# Shaping a nanobody against a bacterial UPF0033 domain-containing protein

The target, a bacterial UPF0033 domain-containing protein or one domain of it: MDFEIDRTLDARGLSCPMPAVKTALAFEEMGIGEVIEVLTDDPVSKKDLPVWAEATGNKLLGIKEEEKTIKIYLRKA

The starting nanobody: DVQLVESGGGLVQPGGSLRLSCAASGFTFSGYPMGWFRQAPGKEREFIGAISGSGRTTYYAVSEKGRFTISRDNSKNTLYLQMNSLRPEDTAVYYCAAVDVFTSPSGERLFDYWGQGTLVTVSS

A model of the two together, with the target as the first chain:
């Protein structure tokens, strides 16, 4: 992936709704254009976070899965 | 270090109201998102809601819609939970938490901090 990661949010071990709640709270403290890497092991978040990003005018940059960890990359727009 | 102390719990009749407080120390409170959780006897800890560091934005669990209000006073390092229309099923130990939403660029996990809890009993 060819972007710099500005922040990492570790939401592993958390189930719905906590990964989404933490992501939304983190976005309030991010600057426009910043990229967050969200770590989760909750398959529901793999769908919900991209939907949330689009609904709020932000951008999904990609999803990467390594063993039990799902890495979701979002940019604040 | 980080310390969260809940207070304001007690016995209240059904239909009543109660306001919980959470006194925070050991970190920069105004920059930290905060949350409320509860644990009823024999049940898992349940998310109630969260509030941004500035206090501008709140998030509530669907089940608590309209009865509970989260607020904060950053000048007093205090988080609040206003509970209205209380029911016997609201009986639980209520916890505040500092919600860690960031790690370092290297991905090191930071931690959530929890208070010791305050008991709320709703009974006639």
């Amino acid at each position: 992936m060819d972007f710099e990661i500005d922040r990492t949010l570790d939401a592993r071990g958390l189930s719905c709704p906590m990964p989404a709640v933490k992501t939304a709270l983190a976005f309030e403290e991010m600057g426009i254009g910043e990229v967050i890497e969200v770590l989760t092991d909750d398959p529901v978040s793999k769908k919900d976070l991209p939907v949330w990003a689009e609904a709020t005018g932000n951008k999904l940059l990609g999803i990467k899965e390594e063993e039990k960890t799902i890495k979701i990359y979002l940019r604040k727009a | 270090d980080v310390q969260l102390v809940e207070s304001g719990g007690g016995l209240v009749q059904p239909g009543g109201s109660l306001r919980l407080s959470c006194a925070a120390s050991g970190f920069t409170f105004s920059g930290y998102p905060m949350g409320w959780f509860r644990q009823a006897p024999g049940k898992e800890r349940e998310f109630i809601g969260a509030i941004s560091g500035s206090g501008r934005t709140t998030y509530y669990a669907v089940s608590e819609k309209g009865r509970f209000t989260i607020s904060r006073d950053n000048s007093k390092n205090t988080l609040y939970l206003q509970m209205n229309s209380l029911r016997p099923e609201d009986t639980a130990v209520y916890y505040c938490a500092a919600v860690d939403v960031f790690t370092s660029p290297s991905g090191e996990r930071l931690f959530d901090y929890w208070g010791q809890g305050t008991l709320v009993t709703v009974s006639s």

The target site has a helical face, where nonpolar Met18, Val21, Ala24, Leu25 and Ala26 lie among charged Lys22, Glu28 and Glu29. Strands contribute Arg7 through Asp10 and Ile36, while loops add Ala11, Arg12, Leu14, Pro17 and Met30.

All structures and binding outcomes here are computed predictions, not measurements. Numbering is sequential along each chain, without an antibody scheme. Each trial starts from the best sequence so far, the working design, and is judged against it.

## 1. Positions 33 and 109

In the binder, CDR1's Pro33 rests on target Leu25, while CDR3's Arg109 forms a salt bridge with target Asp10 and a hydrogen bond to the Arg12 backbone. What follows from changing proline 33 to arginine and arginine 109 to tyrosine?

The pair is predicted to impair binding and is dropped. No reliable pose emerges, so contacts cannot show which change is responsible.

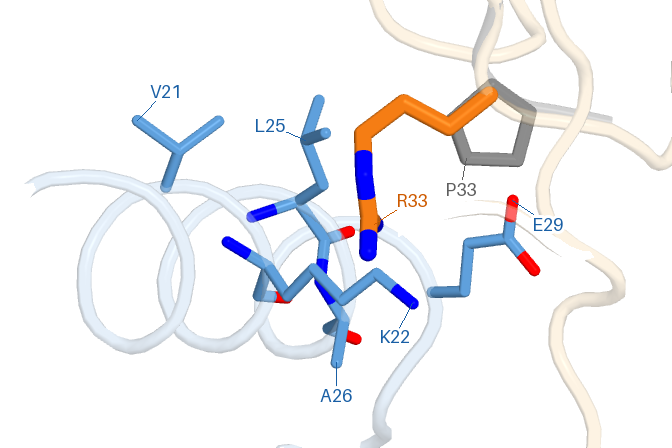
Proline 33 to arginine, overlaid on the earlier pose, with the old side chain gray, the new one orange and target Val21, Lys22, Leu25, Ala26 and Glu29 blue. Dashes in these pictures mark polar contacts in a single prediction; the text goes by what most predictions agree on, which may be fewer bonds.

## 2. Position 50

Ala50 in CDR2 only grazes target Val21 and Leu25. How does the complex respond to changing alanine 50 to methionine?

Predicted binding is reduced, so alanine stays. The variant cannot be placed with confidence. Methionine suits nonpolar neighbors chemically, but there may be too little room for it here.

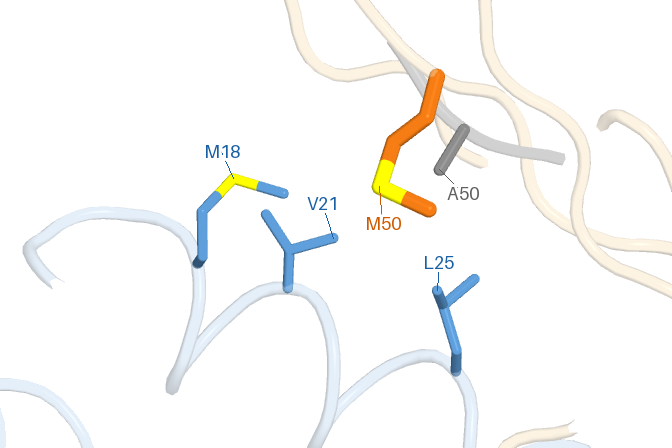
Alanine 50 to methionine, with target Met18, Val21 and Leu25.

## 3. Position 99

Val99 in CDR3 lies against target Lys22. What does changing valine 99 to leucine do?

It is predicted to improve binding, and Leu99 enters the working design. Leucine only brushes target Lys22 and Leu25, and binder Phe102 loses its contact with target Arg7, so the contacts do not explain the gain. Perhaps branching farther from the backbone suits the loop's shape.

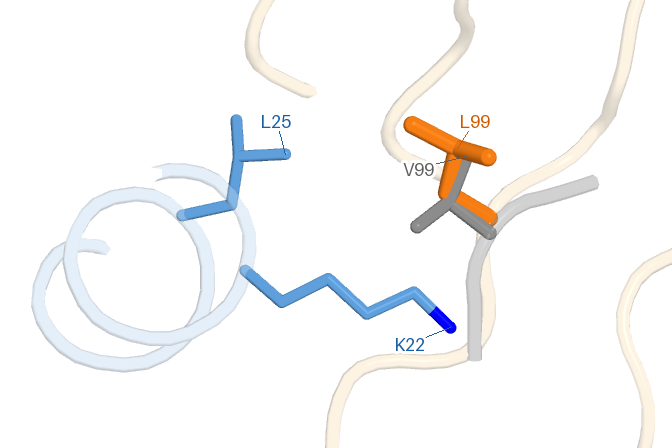
Valine 99 to leucine, with target Lys22 and Leu25.

## 4. Position 112

CDR3's Asp112 makes a salt bridge with target Lys22. Does it matter if we change aspartate 112 to glutamate?

Predicted binding is essentially unchanged, and aspartate remains. Glutamate forms the same bridge, suggesting that either length delivers the charge. Elsewhere, binder Phe102 gains contact with target Arg7 and Ala26, while binder Arg109 stops pressing against target Asp10.

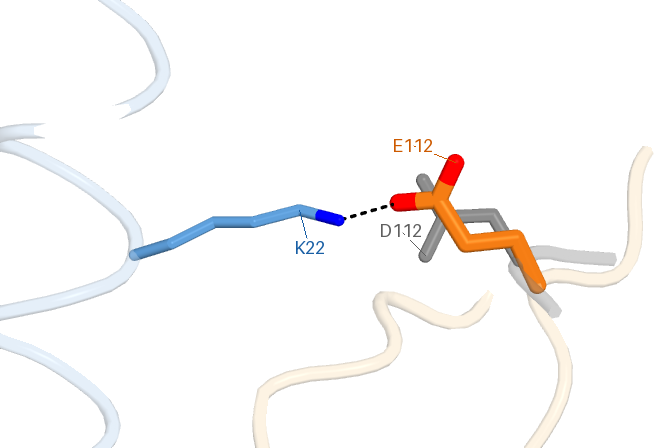
Aspartate 112 to glutamate, with target Lys22.

## 5. Positions 101 and 109

Val101 in CDR3 nestles among target Lys22, Leu25 and Ala26, and binder Arg109 pairs with target Asp10. What if we change valine 101 to histidine and arginine 109 to phenylalanine?

This variant underperforms severely in silico and is set aside, with no dependable pose. A polar ring may fit poorly in valine's place against the helix, though the two changes cannot be separated here.

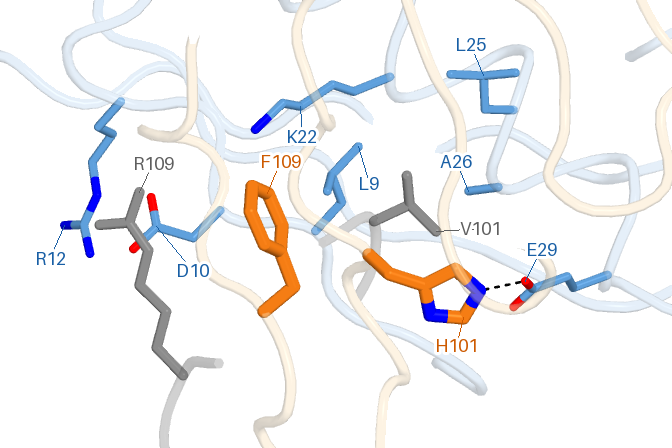
Valine 101 to histidine and arginine 109 to phenylalanine, with target residues including Asp10, Arg12, Lys22, Leu25 and Ala26.

## 6. Positions 57 and 103

CDR2's Thr57 hydrogen-bonds to target Glu28. CDR3's Thr103 lies against target Thr8 and bonds to its backbone through both main chain and side chain. What comes of changing threonine 57 to isoleucine and threonine 103 to serine?

Together they are predicted to destabilize the complex, and both threonines stay. Ile57 touches target Glu28 without a hydrogen bond, and Ser103 has no lasting contact. The pose shifts, making some new contacts but parting framework Phe37 from target Met18 and framework Phe47 from target Pro17. A lost anchor on the strand is a plausible cause, although neither change is tested alone.

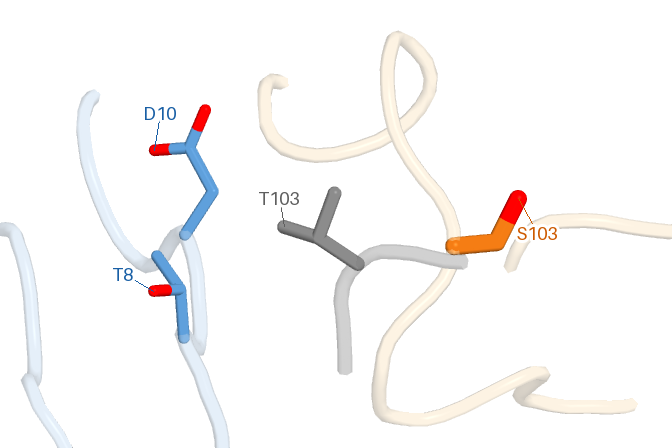
Threonine 103 to serine, with target Thr8 and Asp10.

## 7. Position 51

Ile51 in CDR2 scarcely reaches target Leu25. What is the effect of changing isoleucine 51 to leucine?

The variant performs about equally in silico, so isoleucine is retained. Leucine is just as marginal to the interface, which probably explains the tolerance. Binder Arg109 gains a hydrogen bond to the backbone of target Arg12, with no evident benefit.

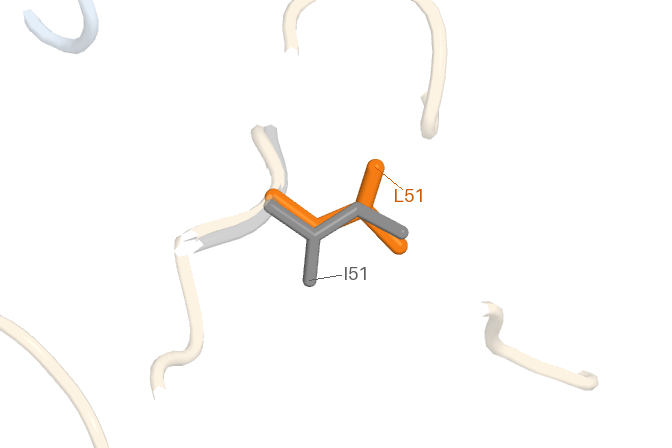
Isoleucine 51 to leucine, with no target residue near enough to draw.

## 8. Position 101

Binder Val101 sits against target Lys22, Leu25 and Ala26. How does changing valine 101 to tyrosine fare on its own?

It is predicted to diminish binding sharply, and valine stays. No trustworthy pose is available, but this time the loss belongs to one position. The likely reason is that a space suited to valine cannot take a large aromatic ring.

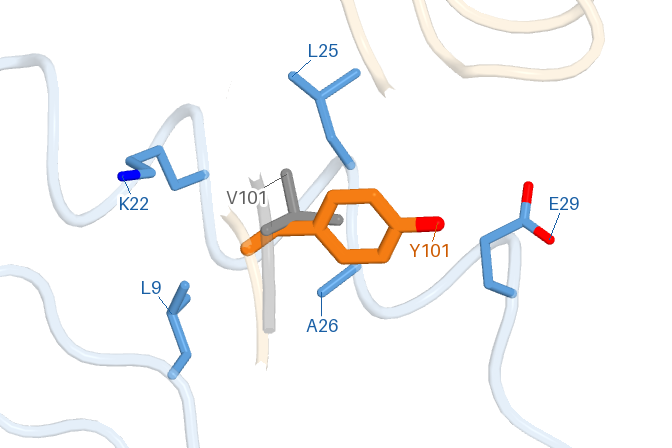
Valine 101 to tyrosine, with target Leu9, Lys22, Leu25, Ala26 and Glu29.

## 9. Position 52

CDR2's Ser52 makes only glancing contact with target Leu25 and Glu28. What happens on changing serine 52 to valine?

Predicted binding holds about level, and the change is not kept. Valine leans on target Glu28, and binder Ala50 and Phe102 gain packing, but binder Thr57 loses its hydrogen bond to that glutamate. The gains and the loss may cancel.

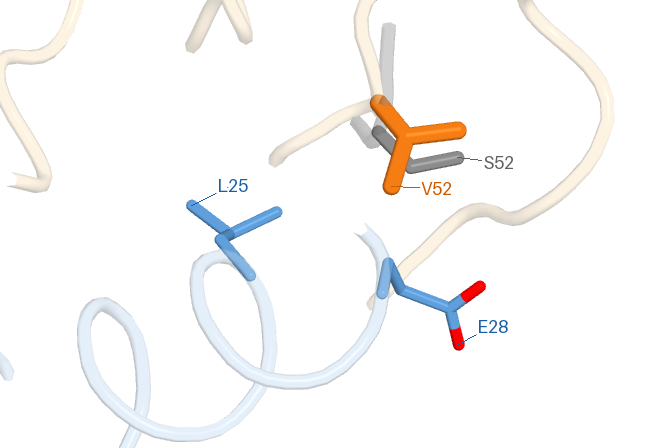
Serine 52 to valine, with target Leu25 and Glu28.

## 10. Position 33

The ring of binder Pro33 meets target Leu25. What should we expect from changing proline 33 to valine?

The change is predicted to impair binding, so proline remains. Valine still meets Leu25, but the nanobody shifts. Despite new contacts, including a salt bridge from binder Arg56 to target Glu28, it loses some framework packing at target Pro17 and Met18 and the backbone bond from binder Asp100 to target Lys22. Proline's rigidity may help set the binder's orientation.

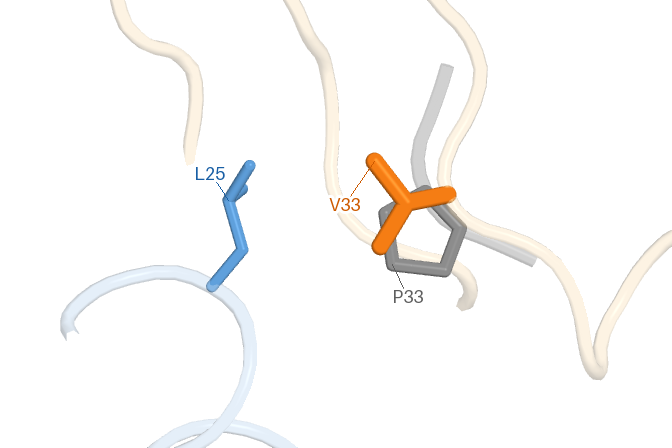
Proline 33 to valine, with target Leu25.

## 11. Positions 52 and 109

Binder Ser52 skims target Leu25 and Glu28, while binder Arg109 holds its salt bridge to target Asp10. Where does changing serine 52 to asparagine and arginine 109 to isoleucine leave us?

Predicted binding is about the same, and neither change is adopted. Asn52 hydrogen-bonds to target Glu28 in place of binder Thr57, and Ile109 hardly reaches target Asp10. Either the salt bridge contributes little or asparagine makes up for its loss.

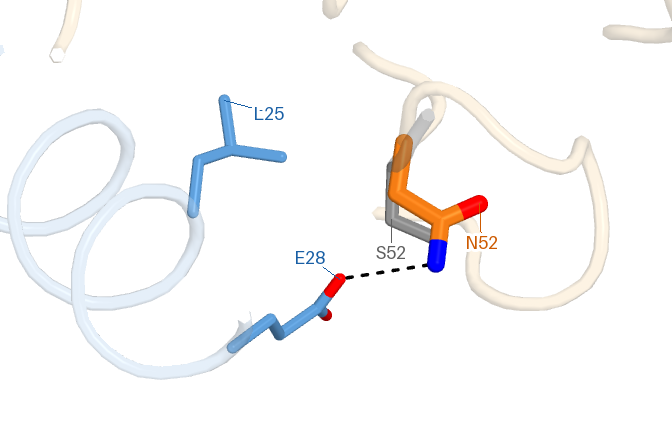
Serine 52 to asparagine, with target Leu25 and Glu28.

## 12. Positions 53 and 57

In CDR2, Gly53 has no persistent target contact, and Thr57 hydrogen-bonds to target Glu28. What results from changing glycine 53 to serine and threonine 57 to lysine?

The pair is predicted to boost binding, and both join the working design. Ser53 hydrogen-bonds to target Glu29, while Lys57 lies along Glu28. Binder Ser52 and Phe102 gain packing, though binder Val101 eases off target Leu25. A new hydroxyl and a positive charge both plausibly suit this acidic patch, but neither can be credited alone.

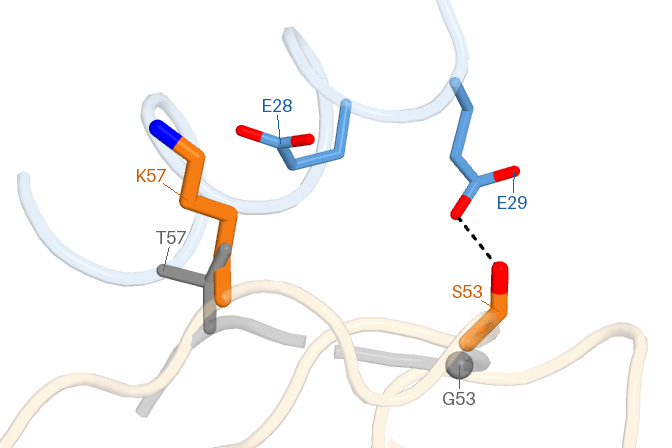
Glycine 53 to serine and threonine 57 to lysine, with target Glu28 and Glu29.

## 13. Positions 57 and 101

Binder Lys57 now rests on target Glu28, and binder Val101 on target Lys22 and Ala26. How does the design take changing lysine 57 to asparagine and valine 101 to tryptophan?

Predicted binding is greatly reduced, and the pair is discarded. Asn57 hydrogen-bonds to target Glu28. Trp101 lies on target Leu25 and Glu29 instead of valine's partners, and binder Phe102 loses target Met30 and Ile36. Given trial 8, bulk at 101 is the likelier cause, though removing the lysine may contribute.

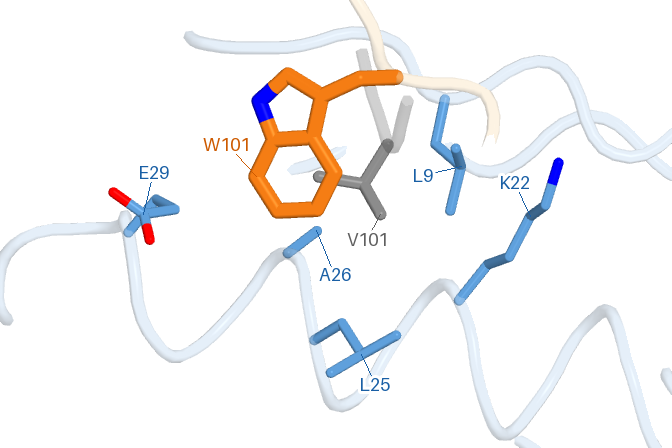
Valine 101 to tryptophan, with target Leu9, Lys22, Leu25, Ala26 and Glu29.

## 14. Position 102

CDR3's Phe102 spans helix and strands, touching target Arg7, Ala26, Glu29, Met30 and Ile36. What does changing phenylalanine 102 to tyrosine bring?

The two designs perform much alike in silico, and phenylalanine stays. Of those partners tyrosine keeps only Arg7, while binder Val101 regains target Leu25. The thinner contacts do not readily explain the even result, but an aromatic ring may be what matters most.

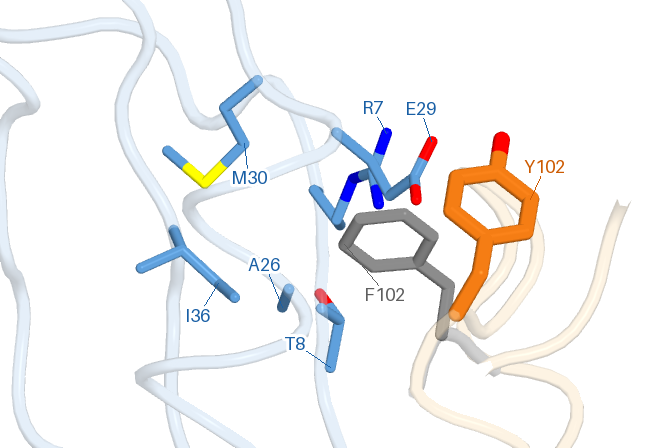
Phenylalanine 102 to tyrosine, with target Arg7, Thr8, Ala26, Glu29, Met30 and Ile36.

## 15. Position 100

Asp100 in CDR3 hydrogen-bonds to target Lys22 through its backbone. What if we change aspartate 100 to proline?

This is predicted to stabilize the complex, and Pro100 is carried forward. The backbone bond persists, as proline still offers a carbonyl oxygen. No new contact accounts for the gain, so one inference is that proline holds the loop near its bound shape.

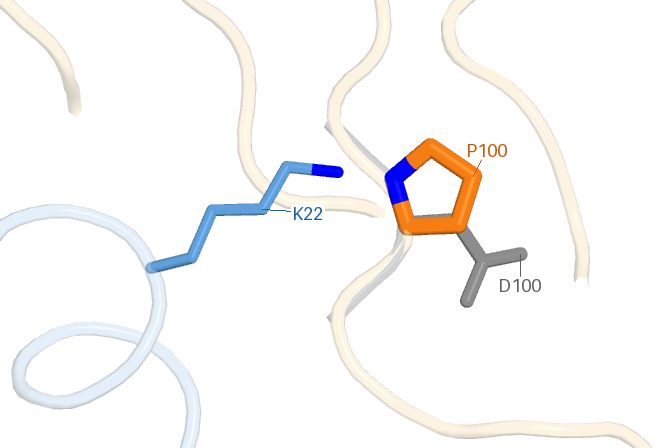
Aspartate 100 to proline, with target Lys22.

## 16. Positions 51 and 102

Binder Ile51 just brushes target Leu25, whereas binder Phe102 sits among target Arg7, Ala26, Glu29, Met30 and Ile36. What follows from changing isoleucine 51 to leucine and phenylalanine 102 to valine?

The variant underperforms by a wide margin in silico and is dropped. Leu51 remains peripheral, Val102 merely grazes target Thr8, and binder Ala50, Ser52 and Thr103 lose packing. Since Leu51 alone is neutral in trial 7, the missing ring probably drives the loss.

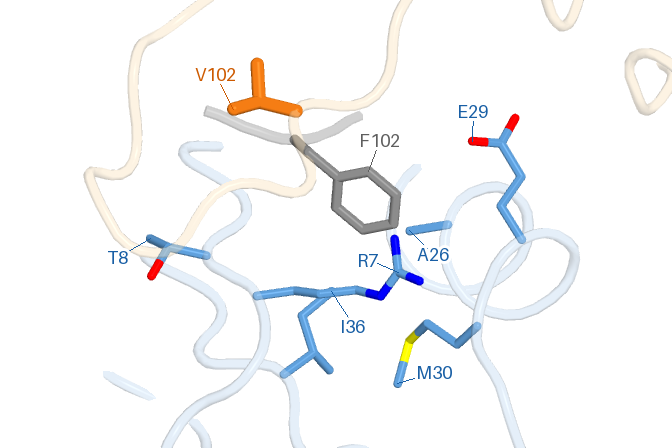
Phenylalanine 102 to valine, with target Arg7, Thr8, Ala26, Glu29, Met30 and Ile36.

## 17. Positions 101 and 109

Binder Val101 contacts target Lys22, Leu25 and Ala26. Binder Arg109 forms a salt bridge with target Asp10 and bonds to the backbones of Asp10 and Arg12. What comes of changing valine 101 to isoleucine and arginine 109 to valine?

The pair is predicted to impair binding severely, and neither is kept. Ile101 retains valine's partners and adds target Glu29, Val109 makes no stable contact, and binder Thr103 loses its packing against target Thr8. Even one extra carbon at 101 may displace the loop, but losing arginine could also matter.

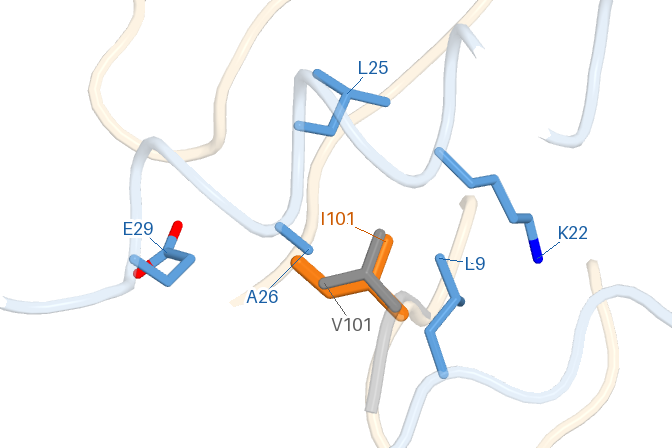
Valine 101 to isoleucine, with target Leu9, Lys22, Leu25, Ala26 and Glu29.

## The resulting design

The best sequence of the series: DVQLVESGGGLVQPGGSLRLSCAASGFTFSGYPMGWFRQAPGKEREFIGAISSSGRKTYYAVSEKGRFTISRDNSKNTLYLQMNSLRPEDTAVYYCAALPVFTSPSGERLFDYWGQGTLVTVSS

It carries Ser53, Lys57, Leu99 and Pro100, far outperforms the starting nanobody in silico, and has a confidently predicted interface.

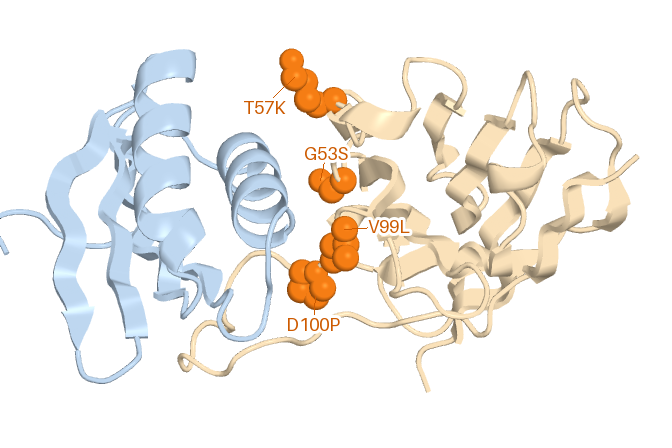
The whole final complex, with the target pale blue, the binder pale orange and side chains that differ from the start as orange spheres.

## What this target wants from a binder

The predictions favor a closely fitted CDR3 that links the target's helix and strand. They prefer compact valine at 101, an aromatic ring at 102 and, less certainly, threonine at 103, paired with the backbone of target Thr8. Leu99 and Pro100 each help, possibly by shaping the loop. Either acidic residue at 112 can meet target Lys22. Arg109 engages target Asp10, although its own worth is never isolated.

Elsewhere on the binder, the favored design sets Pro33, small Ala50 and Tyr59 against target Leu25, with framework Phe37 and Phe47 covering the nonpolar patch around target Met18, though these aromatic residues go untested. Facing target Glu28 and Glu29, the predictions favor Ser53 and Lys57 together, while positions 51 and 52 tolerate the alternatives tried.

They argue against larger side chains at 101, where every variant tried fares far worse, although only tyrosine is tested alone. They also disfavor losing the ring at 102, adding bulk at 50 and replacing proline at 33.